Designing a minibinder against an acyl dehydratase

The target is an acyl dehydratase from Actinomycetes, possibly a single domain of the full protein.

Target sequence: MSDWWETAVGRSRTLYRTFSEADLTSYGALAGDTCPEGEVPEPLVAGLFSTLLGVHLPGRGTNYLKQALRPVSAARIGEELAATIEVVRVVPDKRLVYLATTCHGADGRTVAEGEALVLAGGIPTP

Starting minibinder, 65 residues: MKFKKLFAGPIKVTIDGKTVKSSSGQLWYNPKTEILLIITPDDNDAKLTAFKISEKEAEKIVENL

Folding the sequences together gives this model.
Amino acid sequence: MSDWWETAVGRSRTLYRTFSEADLTSYGALAGDTCPEGEVPEPLVAGLFSTLLGVHLPGRGTNYLKQALRPVSAARIGEELAATIEVVRVVPDKRLVYLATTCHGADGRTVAEGEALVLAGGIPTP
Amino acid sequence: MKFKKLFAGPIKVTIDGKTVKSSSGQLWYNPKTEILLIITPDDNDAKLTAFKISEKEAEKIVENL
Repeated sequence: MSDWWETAVGRSRTLYRTFSEADLTSYGALAGDTCPEGEVPEPLVAGLFSTLLGVHLPGRGTNYLKQALRPVSAARIGEELAATIEVVRVVPDKRLVYLATTCHGADGRTVAEGEALVLAGGIPTP
Repeated sequence: MKFKKLFAGPIKVTIDGKTVKSSSGQLWYNPKTEILLIITPDDNDAKLTAFKISEKEAEKIVENL
């Protein structure tokens, strides 16, 4: 039986990211998107959660099953963003993990909030 | 018009012979620019890949995931 599941609820990880002018220039070249000057596009913020879940917690082998992410306020270039995930519920027999997802700006305001459901394929069943 | 998220989940998408694969990917689409944006995990960031495709093609891709 894996101890991972027994201690999973309450685990959290935060990814800090500051997007630069160069990052938004690269984004614009790919996306063809026009955003208000100095604002970080929603897909860049949403992408932080793919990395958190797929690299950090639960990590490699994780499949997104559902994502709900609601924009609350704009993130700005040069602002350190804090994207946090926290395990709120697990179903170990099915390798399911429910997480709260939030992104805060440098001043602590909410940039985005939501939820994720993932299949933790890289974590052995109990 | 903004990108809207079409899908979050396991992806294996091949467009014009290029394959993007991830267990924790996202697909976003902007119907004004006709750009499909694919987001995949990368160490401390995310990797973005873009294709210009019609909305019907993007919808079909999502249906097949």

The target's site combines a helical surface, including Tyr27, Ala31, Pro43, Ala46, Ser50 and Thr51, with a strand running from Thr62 to Gln67. Charged residues such as Arg17, Glu42 and Arg60 also lie there. All structures and binding effects here are computed estimates, untested by experiment. Each mutant is compared with the parent, meaning the best design so far.

1. Which way does predicted binding move with alanine in place of the binder's Ser24? Upward, and this mutant becomes the parent. The backbone hydrogen bond to the target's Ser50 survives, while serine's bond to the target's Thr62 backbone goes. A buried hydroxyl must repay the cost of shedding water, and perhaps this one does not.

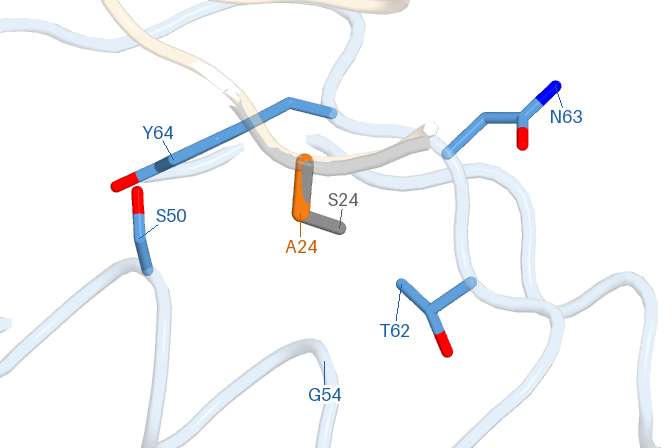
Alanine in place of Ser24 near the target's Ser50, Thr62 and Tyr64, with the old side chain gray, the new one orange and target residues blue. Each close-up shows one of several predicted models, with close polar atoms joined by dashes; a bond that most other predictions lack is treated as absent in the text.

2. Is the mutant with glutamate in place of the binder's Ala8 predicted to bind more strongly? No, more weakly. Alanine rests against the target's Gln67; glutamate also reaches Tyr64 and hydrogen-bonds to the Gln67 backbone. However, the binder's Lys5 loses its hold on Gln67, suggesting that the longer, charged side chain disturbs this edge of the interface.

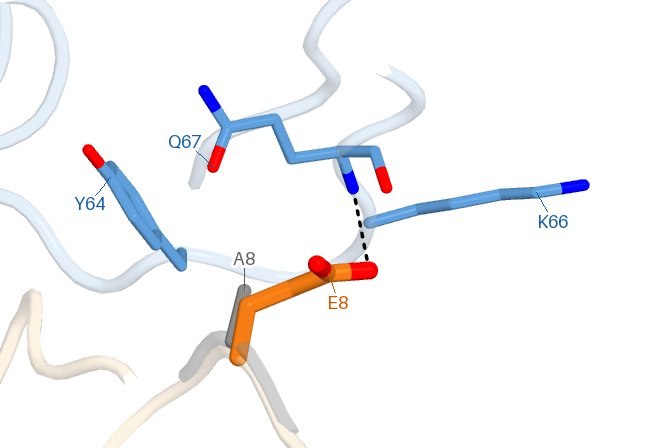
Glutamate in place of Ala8, beside the target's Tyr64, Lys66 and Gln67.

3. Do glutamate in place of Pro10 and serine in place of Pro41 make the binder stickier in the model? No, far less sticky. The prolines' packing against the target's Asn63 and Ser50 gives way to hydrogen bonds with Asn63 and Thr51. The binder shifts, and its Phe3 and Ala8 lose touch with the target's Pro43 and Gln67, respectively. Lost proline rigidity may matter, but neither swap can be blamed individually.

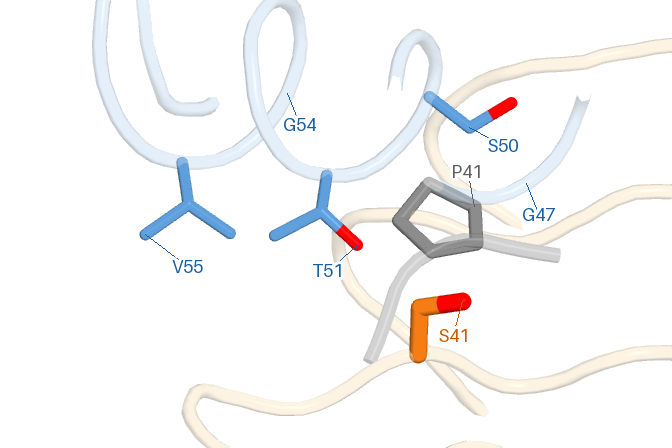
Serine in place of Pro41, with the target's Ser50, Thr51 and Gly54.

4. Does valine in place of Pro41 alone help the binder's predicted grip? No, it stays about the same, and the parent is kept. Valine lies against the target's Ser50, as proline does, and also touches Gly54. Nearby hydrogen bonds to the target's Thr51 rearrange, and one to His56 is lost. A compact nonpolar side chain seems sufficient, even without the ring.

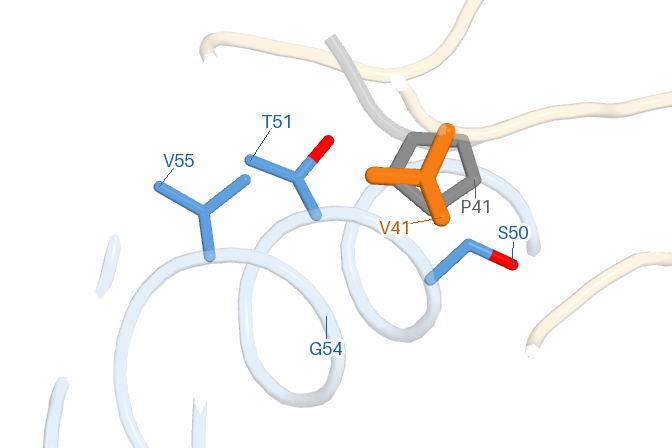
Valine in place of Pro41, with the target's Ser50, Thr51 and Gly54.

5. Would valine in place of the binder's Asp43 make any difference to modelled binding? Essentially none, so the parent stays. Either residue hydrogen-bonds to the target's His56 through its own backbone, which probably explains why the side chain can change so much.

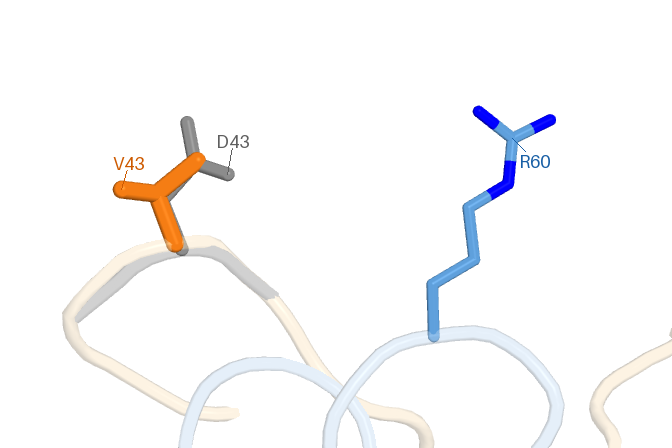
Valine in place of Asp43, near the target's Arg60.

6. In which direction does lysine in place of the binder's Gln26 take predicted binding? Steeply downward. Glutamine lies against the target's Ala46 and hydrogen-bonds to its backbone and to Ser50. Lysine keeps a bond to Ser50 but leaves Ala46 for Tyr64 and Gln67, while the binder's Lys5 loses its bonds to Gln67 and finds other partners. This central spot appears to suit a neutral amide, which both donates and accepts hydrogen bonds, better than a charge.

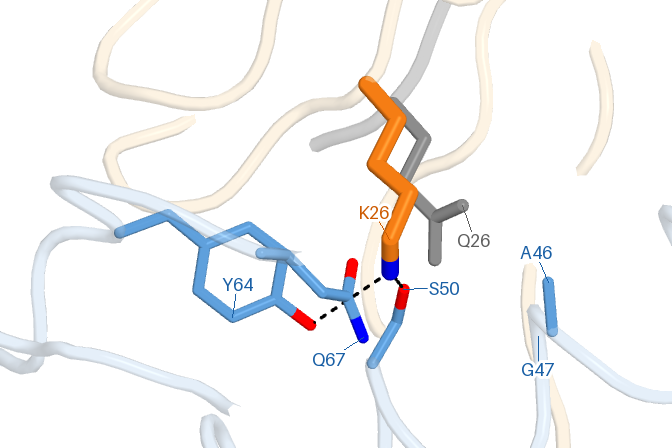
Lysine in place of Gln26, among the target's Ala46, Ser50, Tyr64 and Gln67.

7. Is methionine in place of the binder's Asn44 expected to strengthen binding? No, it appears to weaken it. Asparagine only grazes the target's Leu15, Arg17, Thr51 and His56, and methionine grazes just Leu15. The binder's neighboring Asp43 loses its backbone bond to His56, so asparagine may help shape the loop, although such light contacts leave the cause uncertain.

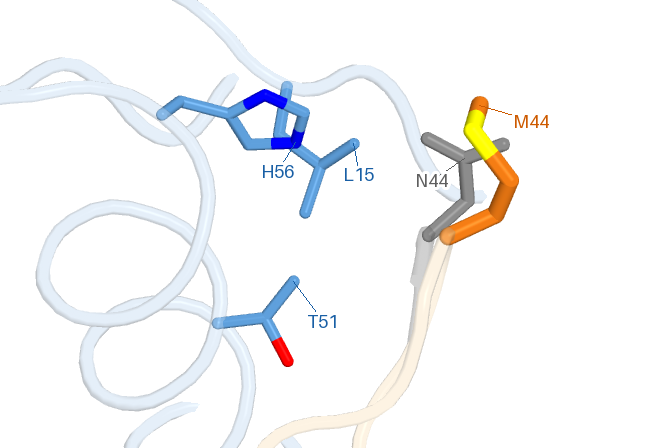
Methionine in place of Asn44, near the target's Leu15, Thr51 and His56.

8. With glutamate in place of Trp28 and asparagine in place of Asp45, is the binder predicted to be stickier? No, much less sticky. Tryptophan covers the target's Glu42, Pro43 and Ala46, whereas glutamate packs only against Pro43 and brings a negative charge close to Glu42. Asparagine reduces the salt bridge with the target's Arg17 to a hydrogen bond. Both changes are plausibly costly, but their shares cannot be separated.

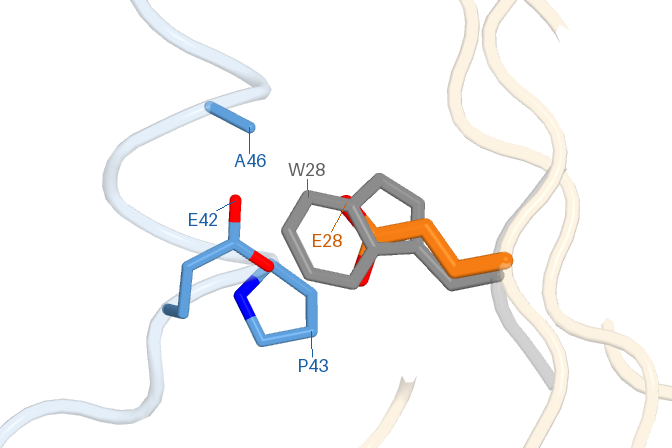
Glutamate in place of Trp28, facing the target's Glu42, Pro43 and Ala46.

9. Does methionine in place of Lys5 make the binder hold the target better? Yes, predicted binding goes up, and this mutant is the new parent. Methionine gives up lysine's hydrogen bonds to the target's Gln67 but still packs against it, and the binder's Ala24 and Gln26 settle against the target's Tyr64. Uncharged packing seems worth more here than those bonds, so their loss alone is unlikely to explain the earlier setbacks.

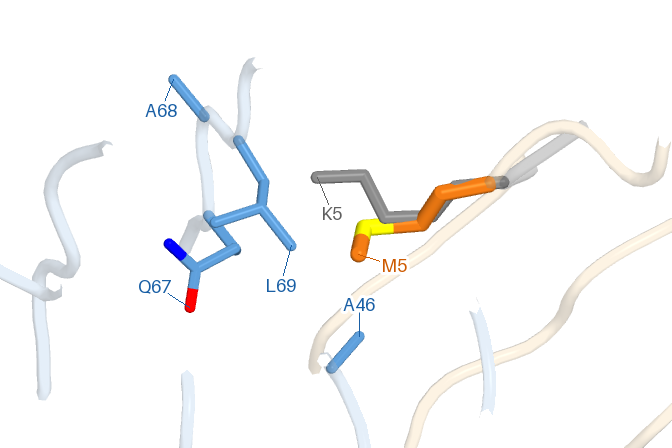
Methionine in place of Lys5, with the target's Ala46, Gln67 and Leu69.

10. Would the binder behave any differently with valine in place of Ile11 and tyrosine in place of Thr49? Yes, it is predicted to bind more strongly, and both swaps pass into the parent. Neither position has a steady target contact, before or after. Elsewhere, the binder's Lys2 gains a salt bridge with the target's Glu42, and its Leu37 gains packing against the target's Tyr27 and Ala31. The effect may work through the binder's own fold, and neither swap can claim it alone.

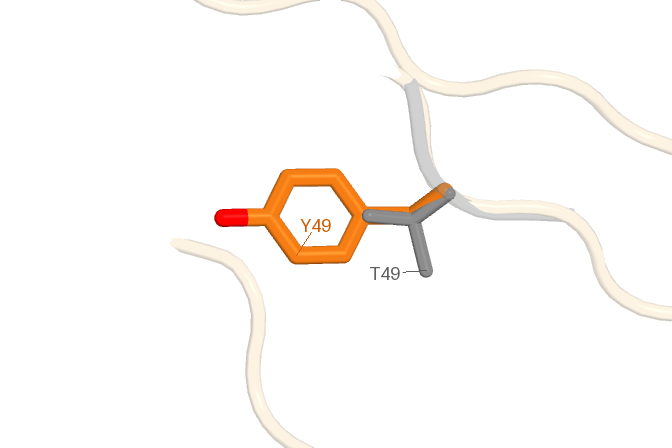
Tyrosine in place of Thr49, with no target residue close enough to be drawn.

11. Where does tryptophan in place of the binder's Ile39 send predicted binding? Sharply downward. Isoleucine touches the target's Pro43; tryptophan adds Leu44, Gly47 and a hydrogen bond to the Pro43 backbone. Yet the binder's Lys2, Gln26 and Asp42 lose their links to the target's Glu42, Ser50 and Thr51, respectively. The bulky ring probably gains its contacts by wedging its neighbors out of position.

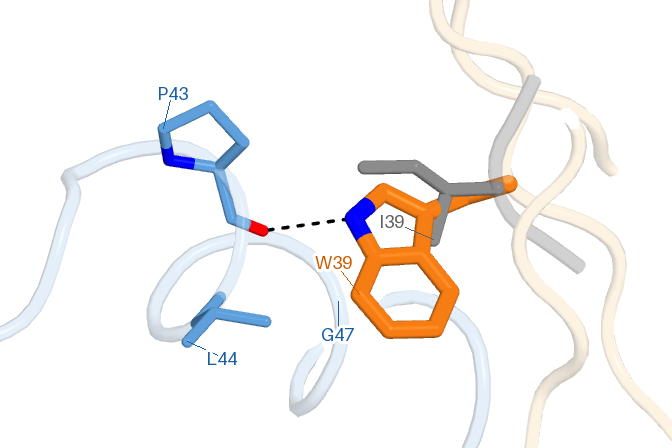
Tryptophan in place of Ile39, against the target's Pro43, Leu44 and Gly47.

12. Is the mutant with asparagine in place of the binder's Gly25 predicted to bind more tightly? No, far more weakly. Both residues merely brush the target's Ser50 and Tyr64, though the binder's Ala24 now loses its packing against Tyr64. The contacts hardly explain so large a drop. Glycine may permit a close fit or backbone shape that a side chain spoils.

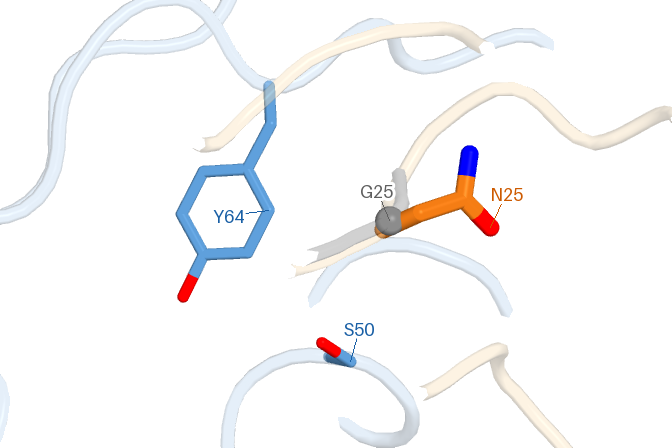
Asparagine in place of Gly25, near the target's Ser50 and Tyr64.

13. Do tyrosine in place of Gly25 and tryptophan in place of Leu37 give a stickier binder? No, it is predicted to be far less sticky, and the model cannot place it reliably on the target. In the parent, glycine sits lightly by the target's Ser50 and Tyr64, while leucine fits against Tyr27, Ala31 and Pro43. Crowding is plausible, but since replacing Gly25 alone already does harm, the tryptophan's role is unknown.

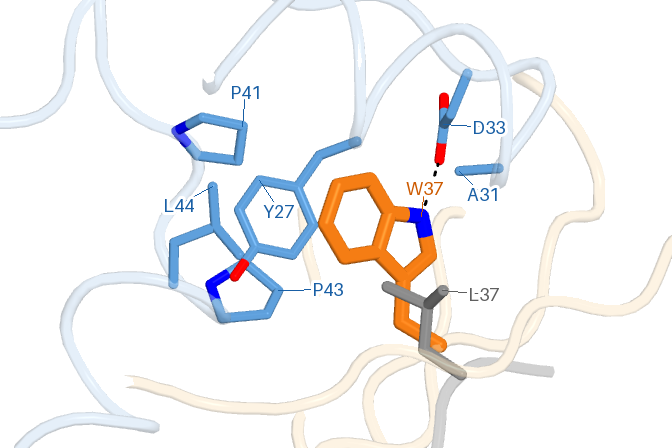
Tryptophan in place of Leu37, with the target's Tyr27, Ala31 and Pro43.

14. Does methionine in place of the binder's Gln26 improve modelled binding? No, it binds worse. Methionine preserves the packing against the target's Ala46 and Tyr64 but cannot reproduce the hydrogen bonds to Ser50 and the Ala46 backbone. Together with the lysine mutant, this suggests that the position needs the amide's bonding pattern as well as its size.

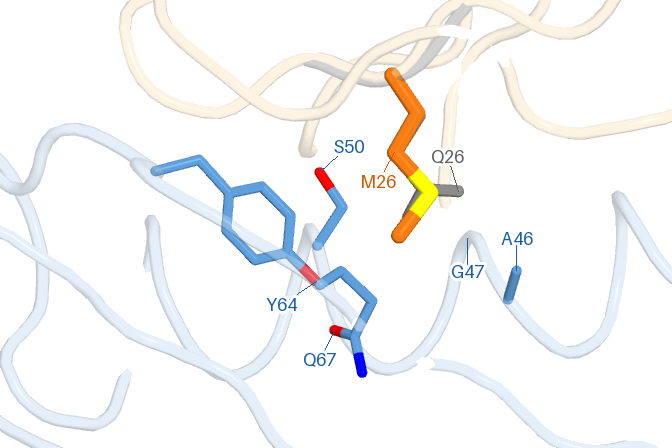
Methionine in place of Gln26, among the target's Ala46, Ser50 and Tyr64.

15. Would lysine in place of Gln26, together with aspartate in place of Asn44, change how the binder is predicted to bind? Yes, it binds much more weakly, with no trustworthy arrangement of the complex from which to read contacts. Losing glutamine's fit at the target's Ala46 and Ser50 may be enough, as lysine alone is very damaging in an earlier parent. The effect of aspartate, at a position that only skims the target, remains open.

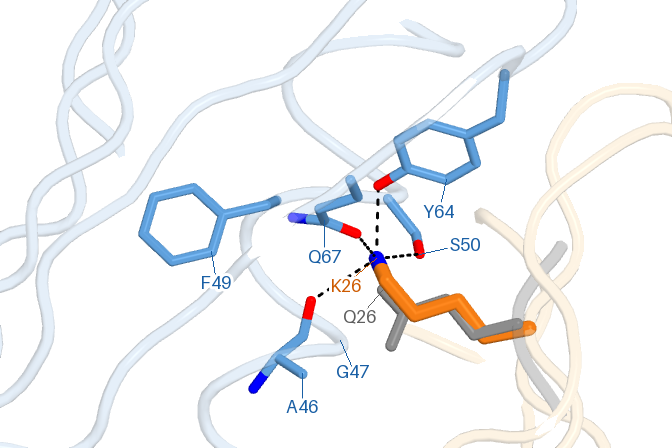
Lysine in place of Gln26, with the target's Ala46, Ser50, Tyr64 and Gln67.

16. Which way does glutamine in place of the binder's Asp43 shift predicted binding? Neither way to speak of, and the parent stands. Aspartate now has a salt bridge with the target's Arg60 as well as its backbone bond to His56, while glutamine only grazes Thr51, Val55 and His56. As valine is also tolerated, these loop contacts probably contribute little overall.

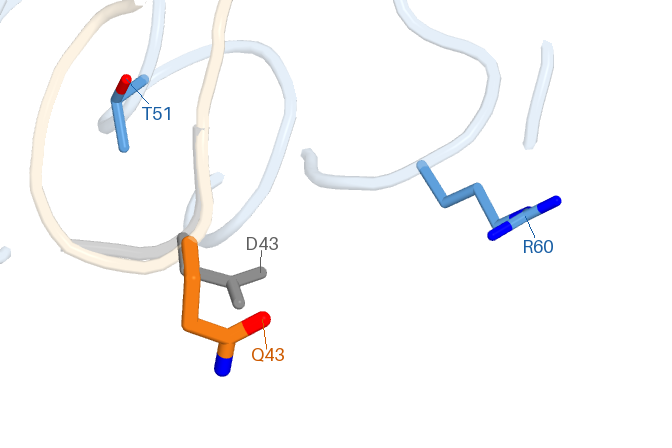
Glutamine in place of Asp43, near the target's Thr51 and Arg60.

The best design overall is mutant 10, with methionine in place of Lys5, valine in place of Ile11, alanine in place of Ser24 and tyrosine in place of Thr49. It is predicted to bind far better than the starting design, and its interface is modelled with confidence.

Final sequence: MKFKMLFAGPVKVTIDGKTVKSSAGQLWYNPKTEILLIITPDDNDAKLYAFKISEKEAEKIVENL

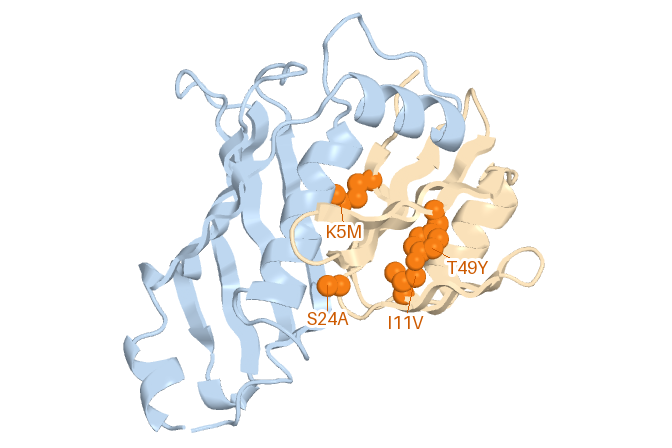
The whole final complex, with the target pale blue, the binder pale orange and the side chains that differ from the start as orange spheres.

What does this target want from a binder? At the center, the predictions favor glutamine at binder position 26, bonding to the target's Ser50 and Ala46 backbone, preceded by alanine at 24 and glycine at 25. Along the target's strand, the binder's Ser23 pairs backbone to backbone with Tyr64, while a small residue at 8 and methionine at 5 are preferred near Tyr64 and Gln67.

Over the target's helices, the favored design spreads nonpolar side chains, Phe3, Trp28, Leu37, Ile39 and Leu48, across a patch that includes the target's Tyr27, Ala31 and Pro43. It also sets the binder's Lys2 against the target's Glu42 and its Asp45 against the target's Arg17. Of these binder residues, only Ile39 is tested alone. Binder position 41 accepts proline or valine, 43 is permissive, and 44 prefers asparagine to methionine. Val11 and Tyr49 help as a pair, apparently indirectly.

The predictions argue against replacing the binder's Gly25 or Gln26, adding bulk at 39, or putting glutamate at 8, and more tentatively against an acid facing the target's Glu42. Throughout, they favor a fit that leaves the surrounding interface intact over extra contacts at a single position.